The starting design was a nanobody (VHH) of 115 residues, set against a TraR/DksA family transcriptional regulator from Alphaproteobacteria. It had no settled place on that target, so none of its contacts could be assigned with confidence.

Target sequence: MTDTQAAKARLTAQLADLEGRLQRIEADLDEPHDPDSSERAVQMEDDDSLEGQAQIIAREIASTSRALDRIAAGDYGFCVQCGEAISEGRLEARPEAALCISCAKKV

Starting nanobody: QLQLVESGGGLVQAGGSMRLSCAASRNISVHPTGWHRQAPGKQRELVAKIFVEDIDYADSVKGRFTISRDNTKNTVYLQMNSLKVEDTAVYYCAASRGLTSPPYWGQGTQVTVSS

A model of the two together, with the target as the first chain:
Amino acid sequence: MTDTQAAKARLTAQLADLEGRLQRIEADLDEPHDPDSSERAVQMEDDDSLEGQAQIIAREIASTSRALDRIAAGDYGFCVQCGEAISEGRLEARPEAALCISCAKKV
Amino acid sequence: QLQLVESGGGLVQAGGSMRLSCAASRNISVHPTGWHRQAPGKQRELVAKIFVEDIDYADSVKGRFTISRDNTKNTVYLQMNSLKVEDTAVYYCAASRGLTSPPYWGQGTQVTVSS
Repeated sequence: MTDTQAAKARLTAQLADLEGRLQRIEADLDEPHDPDSSERAVQMEDDDSLEGQAQIIAREIASTSRALDRIAAGDYGFCVQCGEAISEGRLEARPEAALCISCAKKV
Repeated sequence: QLQLVESGGGLVQAGGSMRLSCAASRNISVHPTGWHRQAPGKQRELVAKIFVEDIDYADSVKGRFTISRDNTKNTVYLQMNSLKVEDTAVYYCAASRGLTSPPYWGQGTQVTVSS
């Protein structure tokens, strides 16, 4: 009971951080491109890198949100595939983890 | 800033199929995106949602409707098969910046299913 409160707090803070980072990337992507062809090429390379970062962050947001849902449902800490407990060390390192290490290796 | 335009609605006979499109003004692959509908006299309800690899459907449409996304066109689709008269509604595309943020809404497209 109390250990899920600590996980909830970590996941909530993680979600807020990830959403803030995504918003900053989206603001940078909204900046107008310079019509100078040499600066426009550099800006397009930066935009490609930012879009890649945004996709990684979106996947982390989805995993973090799913973990919060599992806390609310009372299912946190159990592998969604096999039902076995996820190790304490794995959850300490990755509180959003949905799979035990054995099932994570199979996917 | 983010703009959504729905298309593809119209009149269709019960048992028929229809595909709705939602074109976004920018890349929406990183936004929770979905379809909602509002029948006359009813509240707007979620129909289908896609976020990253997660897809969710309302129970009333499972097995009949499919949501998909084409990131090269910044477009989300709703394929509606085996349509019923009760599917008649205005269908809205929605996207948000985060799971707790208010969504951006499109203008809606009318779907009418006749018996």

All structures and outcomes here were computed by a structural model, and none was verified by measurement. Each round changed the best design so far, called the reference, and was compared with it. Substitutions always refer to the binder, and numbering runs sequentially along each chain, without an antibody scheme.

Round 1 tried D54W in CDR2, replacing a small acid that had no assignable partner with a large aromatic. The variant ranked about level with the reference and was set aside. The added hydrophobic surface left the binder's position unresolved.

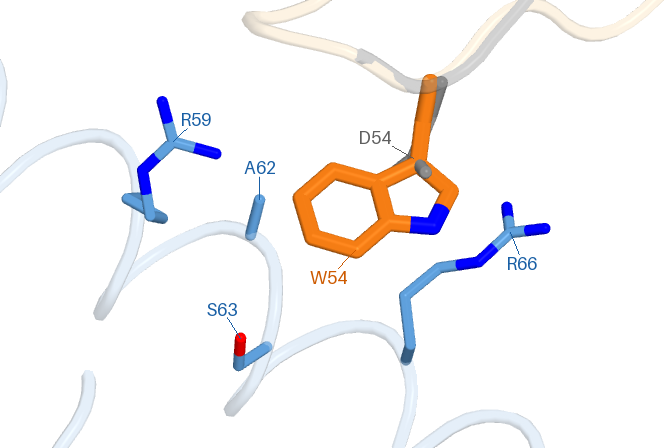
D54W with target R59, A62, S63 and R66; close-ups show the old side chain in gray, the new one in orange and target residues in blue. Throughout, dashed lines are the polar contacts of just the one model drawn; the discussion ignores those that don't recur across predictions.

Round 2 made V30I, adding a methyl group to a CDR1 valine whose contacts were unknown. The predicted effect was neutral, with the placement still uncertain, and valine stayed.

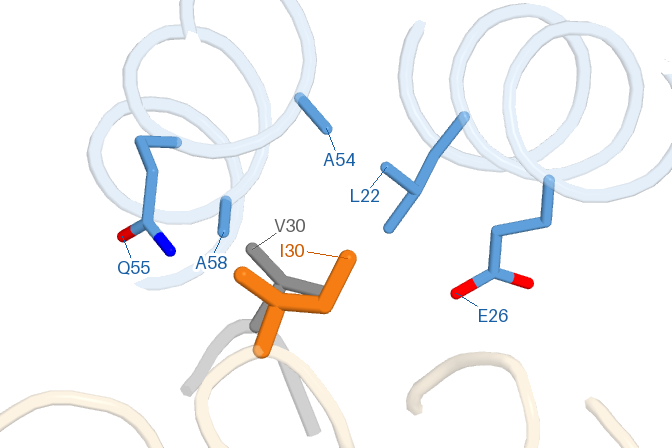
V30I with target L22, E26, A54, Q55 and A58.

In round 3, V52I applied the same enlargement to a CDR2 valine, also without a defined partner. The design was predicted to bind about as well as before. It found no definite pose, and the substitution was not kept.

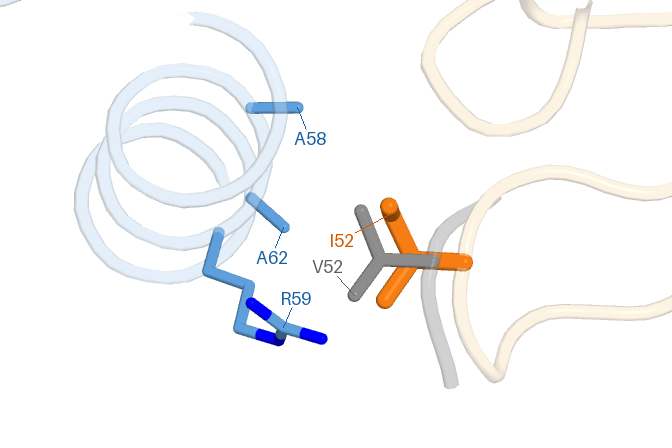
V52I with target A58, R59 and A62.

Round 4 introduced L99D, putting a negative charge in place of a CDR3 leucine of unknown role. It ranked lower and was dropped. With neither version reliably placed, no contact could explain the loss.

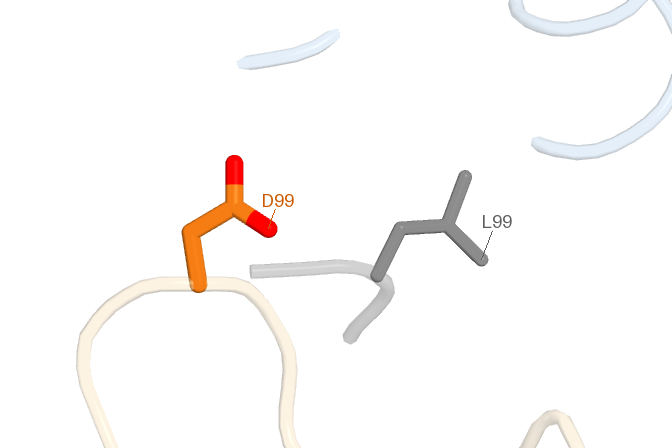
L99D, with the old binder laid onto the new pose and no target residue close enough to draw.

Round 5 combined S29G+V52E, removing a CDR1 hydroxyl side chain and adding an acid to CDR2, where neither old residue had established contacts. By the model, binding was about as likely as before. The pose remained undefined, and neither change was retained.

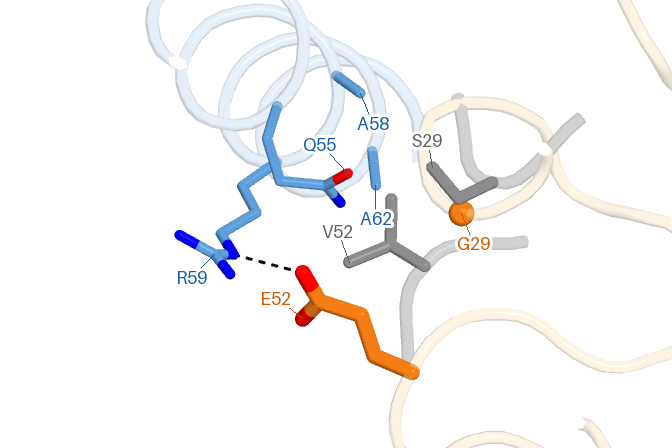
S29G+V52E with target Q55, A58, R59 and A62.

Round 6 tested F51Y, adding a hydroxyl to a CDR2 ring whose partners were undetermined. The predicted effect was negative, so phenylalanine stayed. Tyrosine makes the ring's tip more polar, but there was no dependable pose to show whether that mattered.

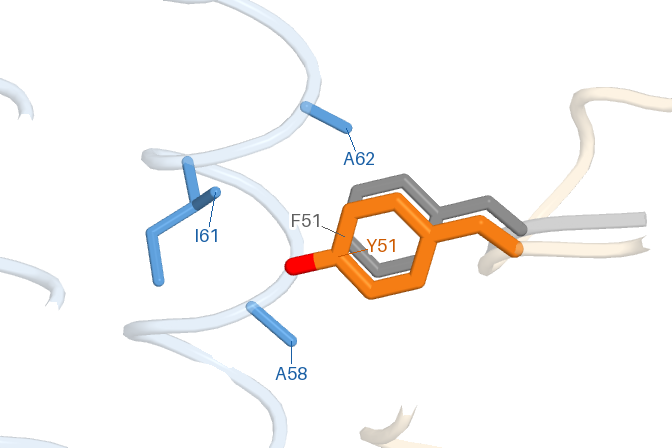
F51Y with target A58, I61 and A62.

In round 7, F51M exchanged the same ring for a flexible hydrophobic chain. This variant was predicted to bind worse and was discarded. It too lacked a clear placement, though the two results hinted at a preference for phenylalanine itself.

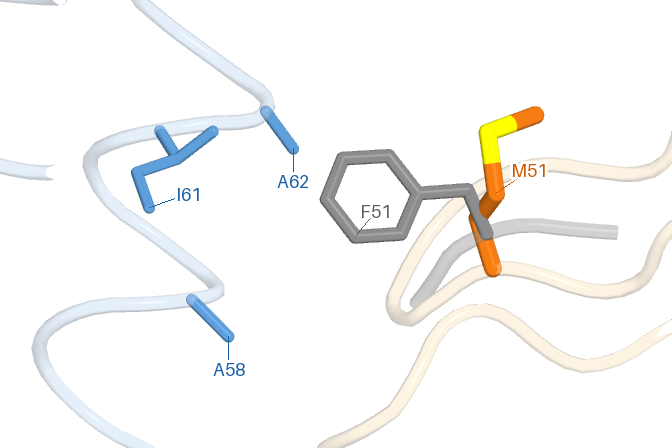
F51M with target A58, I61 and A62.

Round 8 made R26K in CDR1, keeping the positive charge of an arginine with no identifiable partner. The design ranked higher and became the reference. The binder now took a defined pose on the target's helices, with its K26 forming a salt bridge to target D30. Lysine's compact amine may have fitted there more easily than arginine's broad guanidinium group, although the bridge alone did not explain the preference, since either can pair with an acid.

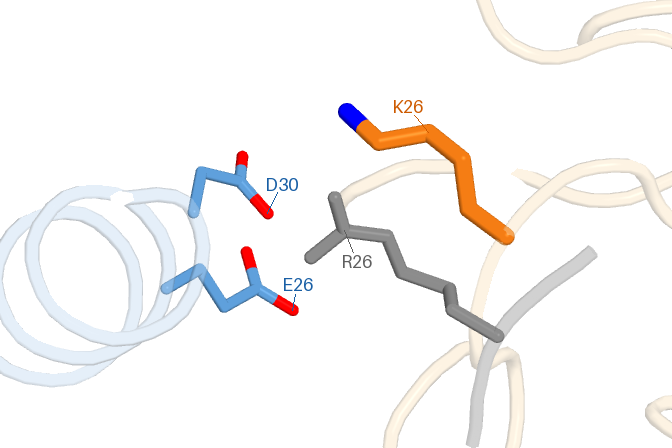
R26K with target E26 and D30.

Round 9 applied F51M to this reference, in which binder F51 lay against target I61 and A62. The variant ranked far lower and was rejected. The defined pose was lost, suggesting that the rigid, flat ring anchored the binder on this hydrophobic patch in a way that flexible methionine could not.

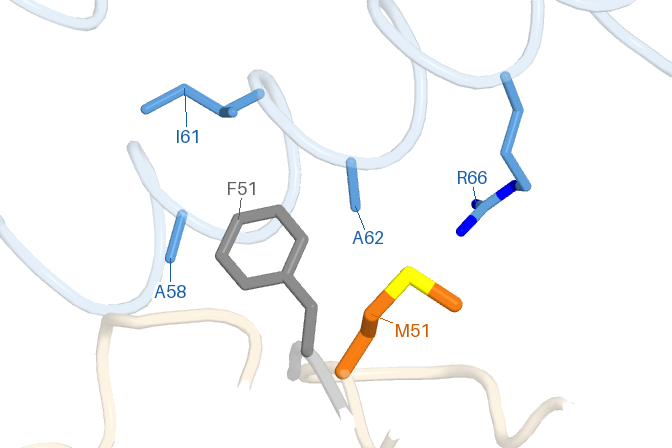
F51M with target A58, I61, A62 and R66.

In round 10, E53D shortened a CDR2 acid that only grazed target R59. Predicted binding was essentially unchanged, and glutamate stayed. Binder D53 did form a salt bridge with target R59. Such a pair may earn little when its attraction is offset by the cost of drawing both charges away from water.

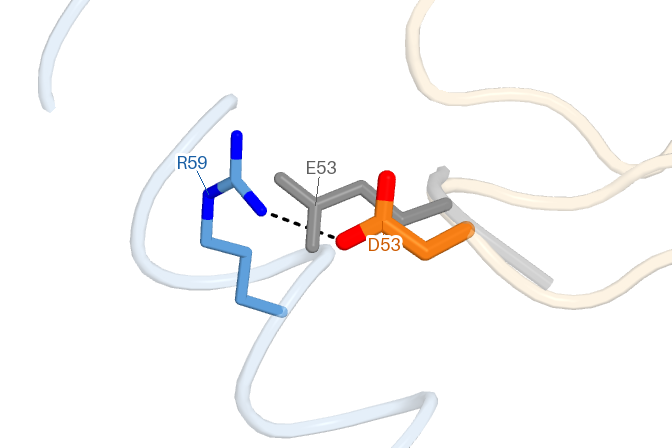
E53D with target R59.

Round 11 paired V30I+F51M. Binder V30 had nestled among target L22, A54, Q55 and A58, while binder F51 covered target I61 and A62. By the model, the variant was much less likely to bind, and it was dropped. It could no longer be placed reliably. F51M alone had done the same, so the result said little about isoleucine at position 30.

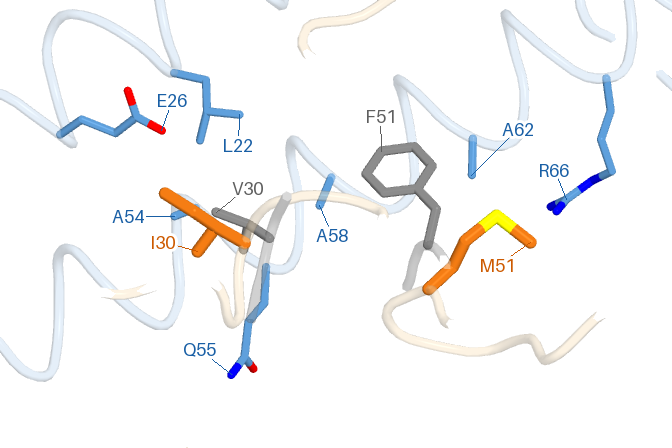
V30I+F51M with target L22, E26, A54, Q55, A58, A62 and R66.

Round 12 tried V52M, lengthening a CDR2 side chain that rested on target A58. The predicted effect was positive, and the substitution joined R26K in the reference. Methionine kept that contact and also reached target R59. Its unbranched chain probably offered reach that valine lacked. Isoleucine and glutamate (the latter alongside S29G) had brought no gain here, but both were tested before the binder had a defined pose.

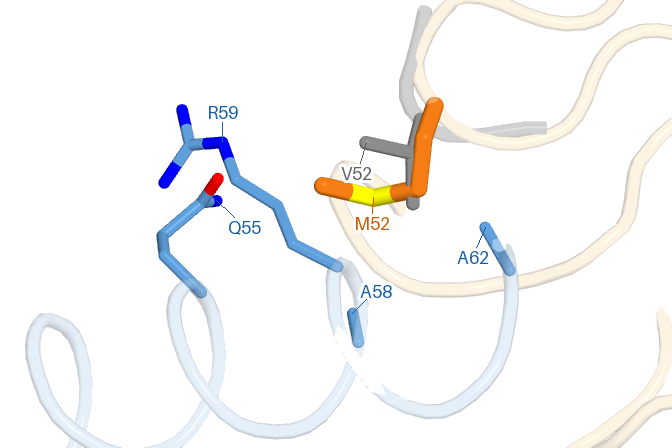
V52M with target Q55, A58, R59 and A62.

In round 13, H31K replaced a CDR1 histidine that was hydrogen-bonded to target E26. The design was predicted to bind worse and was not kept. Lysine formed a salt bridge with that glutamate, but the CDR3 contacts shifted. The backbone of binder R97 gained a hydrogen bond to target Q23, binder L99 left target I61 for A16 and E19, and binder T100 lost its hydrogen bond to target E19. That rearrangement may have cost more than the new charge pair supplied.

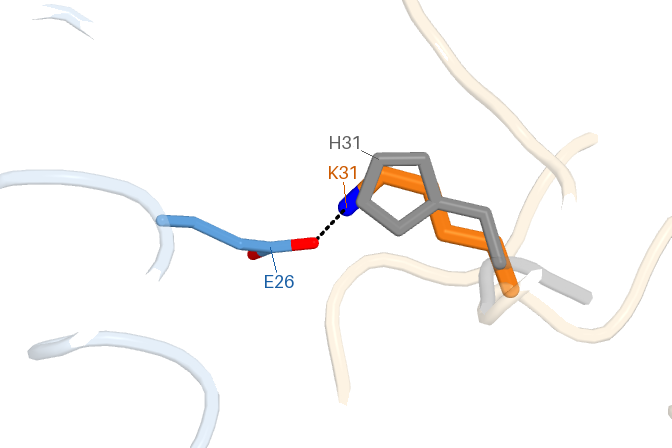
H31K with target E26.

Round 14 made L99K in CDR3, where the leucine side chain touched target I61 and its backbone hydrogen-bonded to target E19. The variant ranked lower, leaving the reference unchanged. Lysine merely brushed target L15 and E19, and the hydrogen bond from binder T100 to target E19 disappeared. Since aspartate had also fared poorly, the position appeared to prefer hydrophobic packing to either charge.

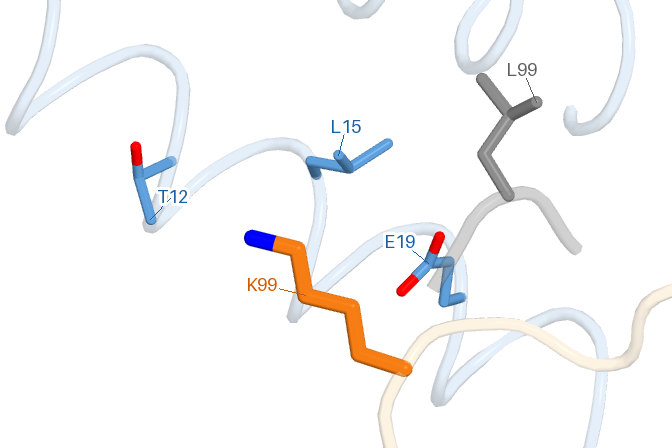
L99K with target T12, L15 and E19, the old binder laid onto the new pose.

Round 15 tested P32L at a CDR1 proline that made no consistent contact with the target. Binding became more likely, by the model, and the substitution was carried forward. Leucine had no regular partner either, but contacts changed elsewhere. Binder R97 settled against target E26 and formed a salt bridge with target D30, binder T100 gained packing against target E19, and binder H31 lost its hydrogen bond to target E26. Proline restricts the backbone, so replacing it may have let the loops seat differently.

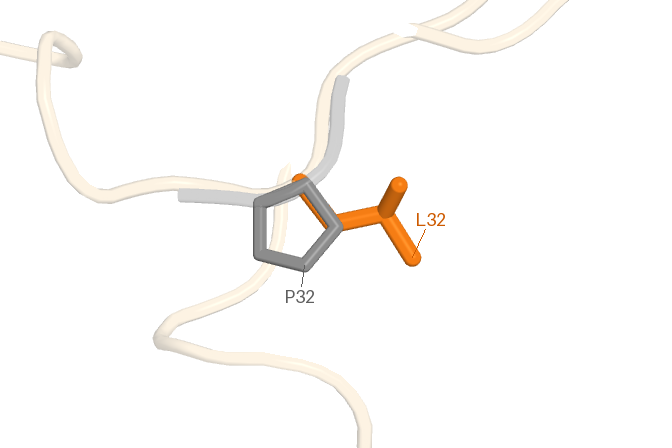
P32L, with no target residue near enough to draw.

Round 16 enlarged neighboring CDR3 residues with L99W+T100R. Binder L99 had leaned on target I61 and made a backbone hydrogen bond to target E19, a residue that binder T100 both touched and hydrogen-bonded. The predicted effect was strongly negative, and both changes were discarded. No reliable pose remained. The bulkier side chains may have crowded the loop off the helices, though their effects could not be separated.

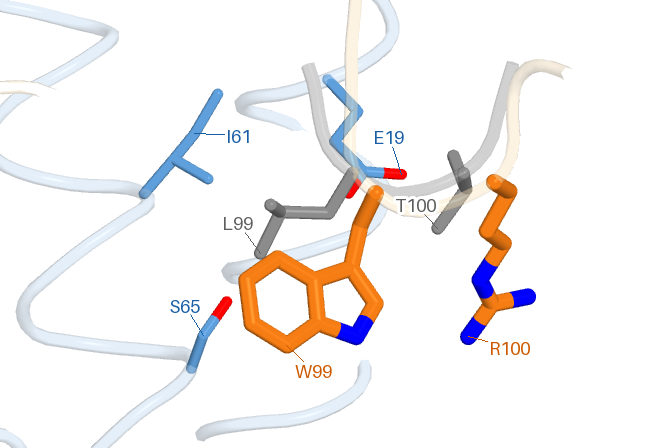
L99W+T100R with target E19, I61 and S65.

Round 17 combined H31K+S101A. Binder H31 by now only skimmed target E26, and binder S101 in CDR3 had no persistent partner. The pair ranked higher and became the reference. Binder K31 lay along target E26 and formed salt bridges with target E26 and D30, while binder A101 met target Q23. Binder V30 also reached target E26, and binder K26 traded its salt bridge with target D30 for packing and a hydrogen bond to that residue's backbone.

H31K alone had lowered the ranking in round 13. P32L may since have made room for lysine to join the acidic patch without disturbing CDR3, or S101A may have supplied the benefit. Neither member of the pair could be credited alone.

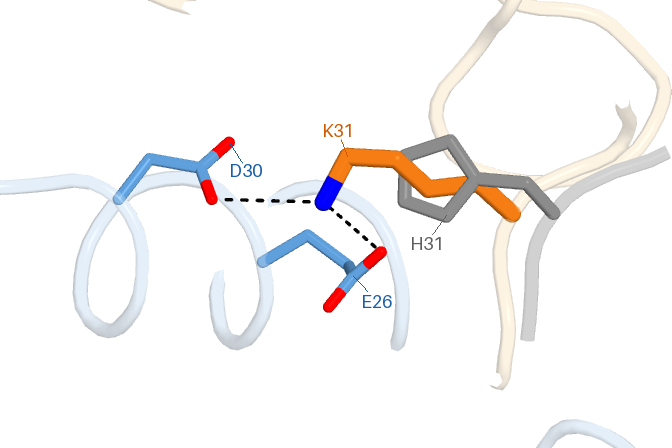
H31K with target E26 and D30.

The best design overall carried R26K+H31K+P32L+V52M+S101A. It was predicted to bind far better than the start, with moderate confidence in its modelled interface.

Final nanobody: QLQLVESGGGLVQAGGSMRLSCAASKNISVKLTGWHRQAPGKQRELVAKIFMEDIDYADSVKGRFTISRDNTKNTVYLQMNSLKVEDTAVYYCAASRGLTAPPYWGQGTQVTVSS

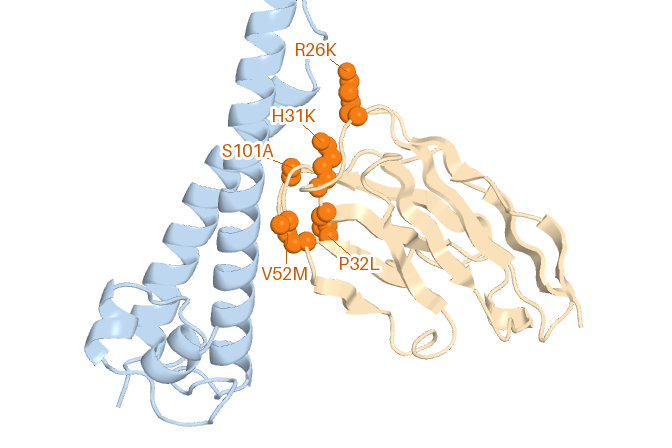
The whole final complex, with the target in pale blue, the binder in pale orange and side chains that differ from the start as orange spheres.

The predictions favored a binder that covered the target's hydrophobic helical patch and met the nearby acids with positive or hydrogen-bonding groups. On the patch, they favored phenylalanine at binder position 51 against target A58, I61 and A62, methionine at 52 beside target A58, and leucine at 99 against target I61. The compact binder V30 filled in against target E26, A54, Q55 and A58.

At target E26 and D30, the preferred design used binder K26, K31 and R97, with K31 succeeding only in the company of L32 and A101. The backbone of binder L99 and the small polar T100 held target E19, while binder T100 and A101 met target Q23. Binder S29 hydrogen-bonded to target Q55 and binder D54 paired with target R66, although neither was tested in a defined pose.

The predictions argued against tyrosine or methionine at binder position 51, either charge at 99, and the bulky pair L99W+T100R. They also gave little reason to pursue a salt bridge for its own sake, since added charge pairs accompanied gains only when the hydrophobic contacts and the CDR3 hold on target E19 were not given up.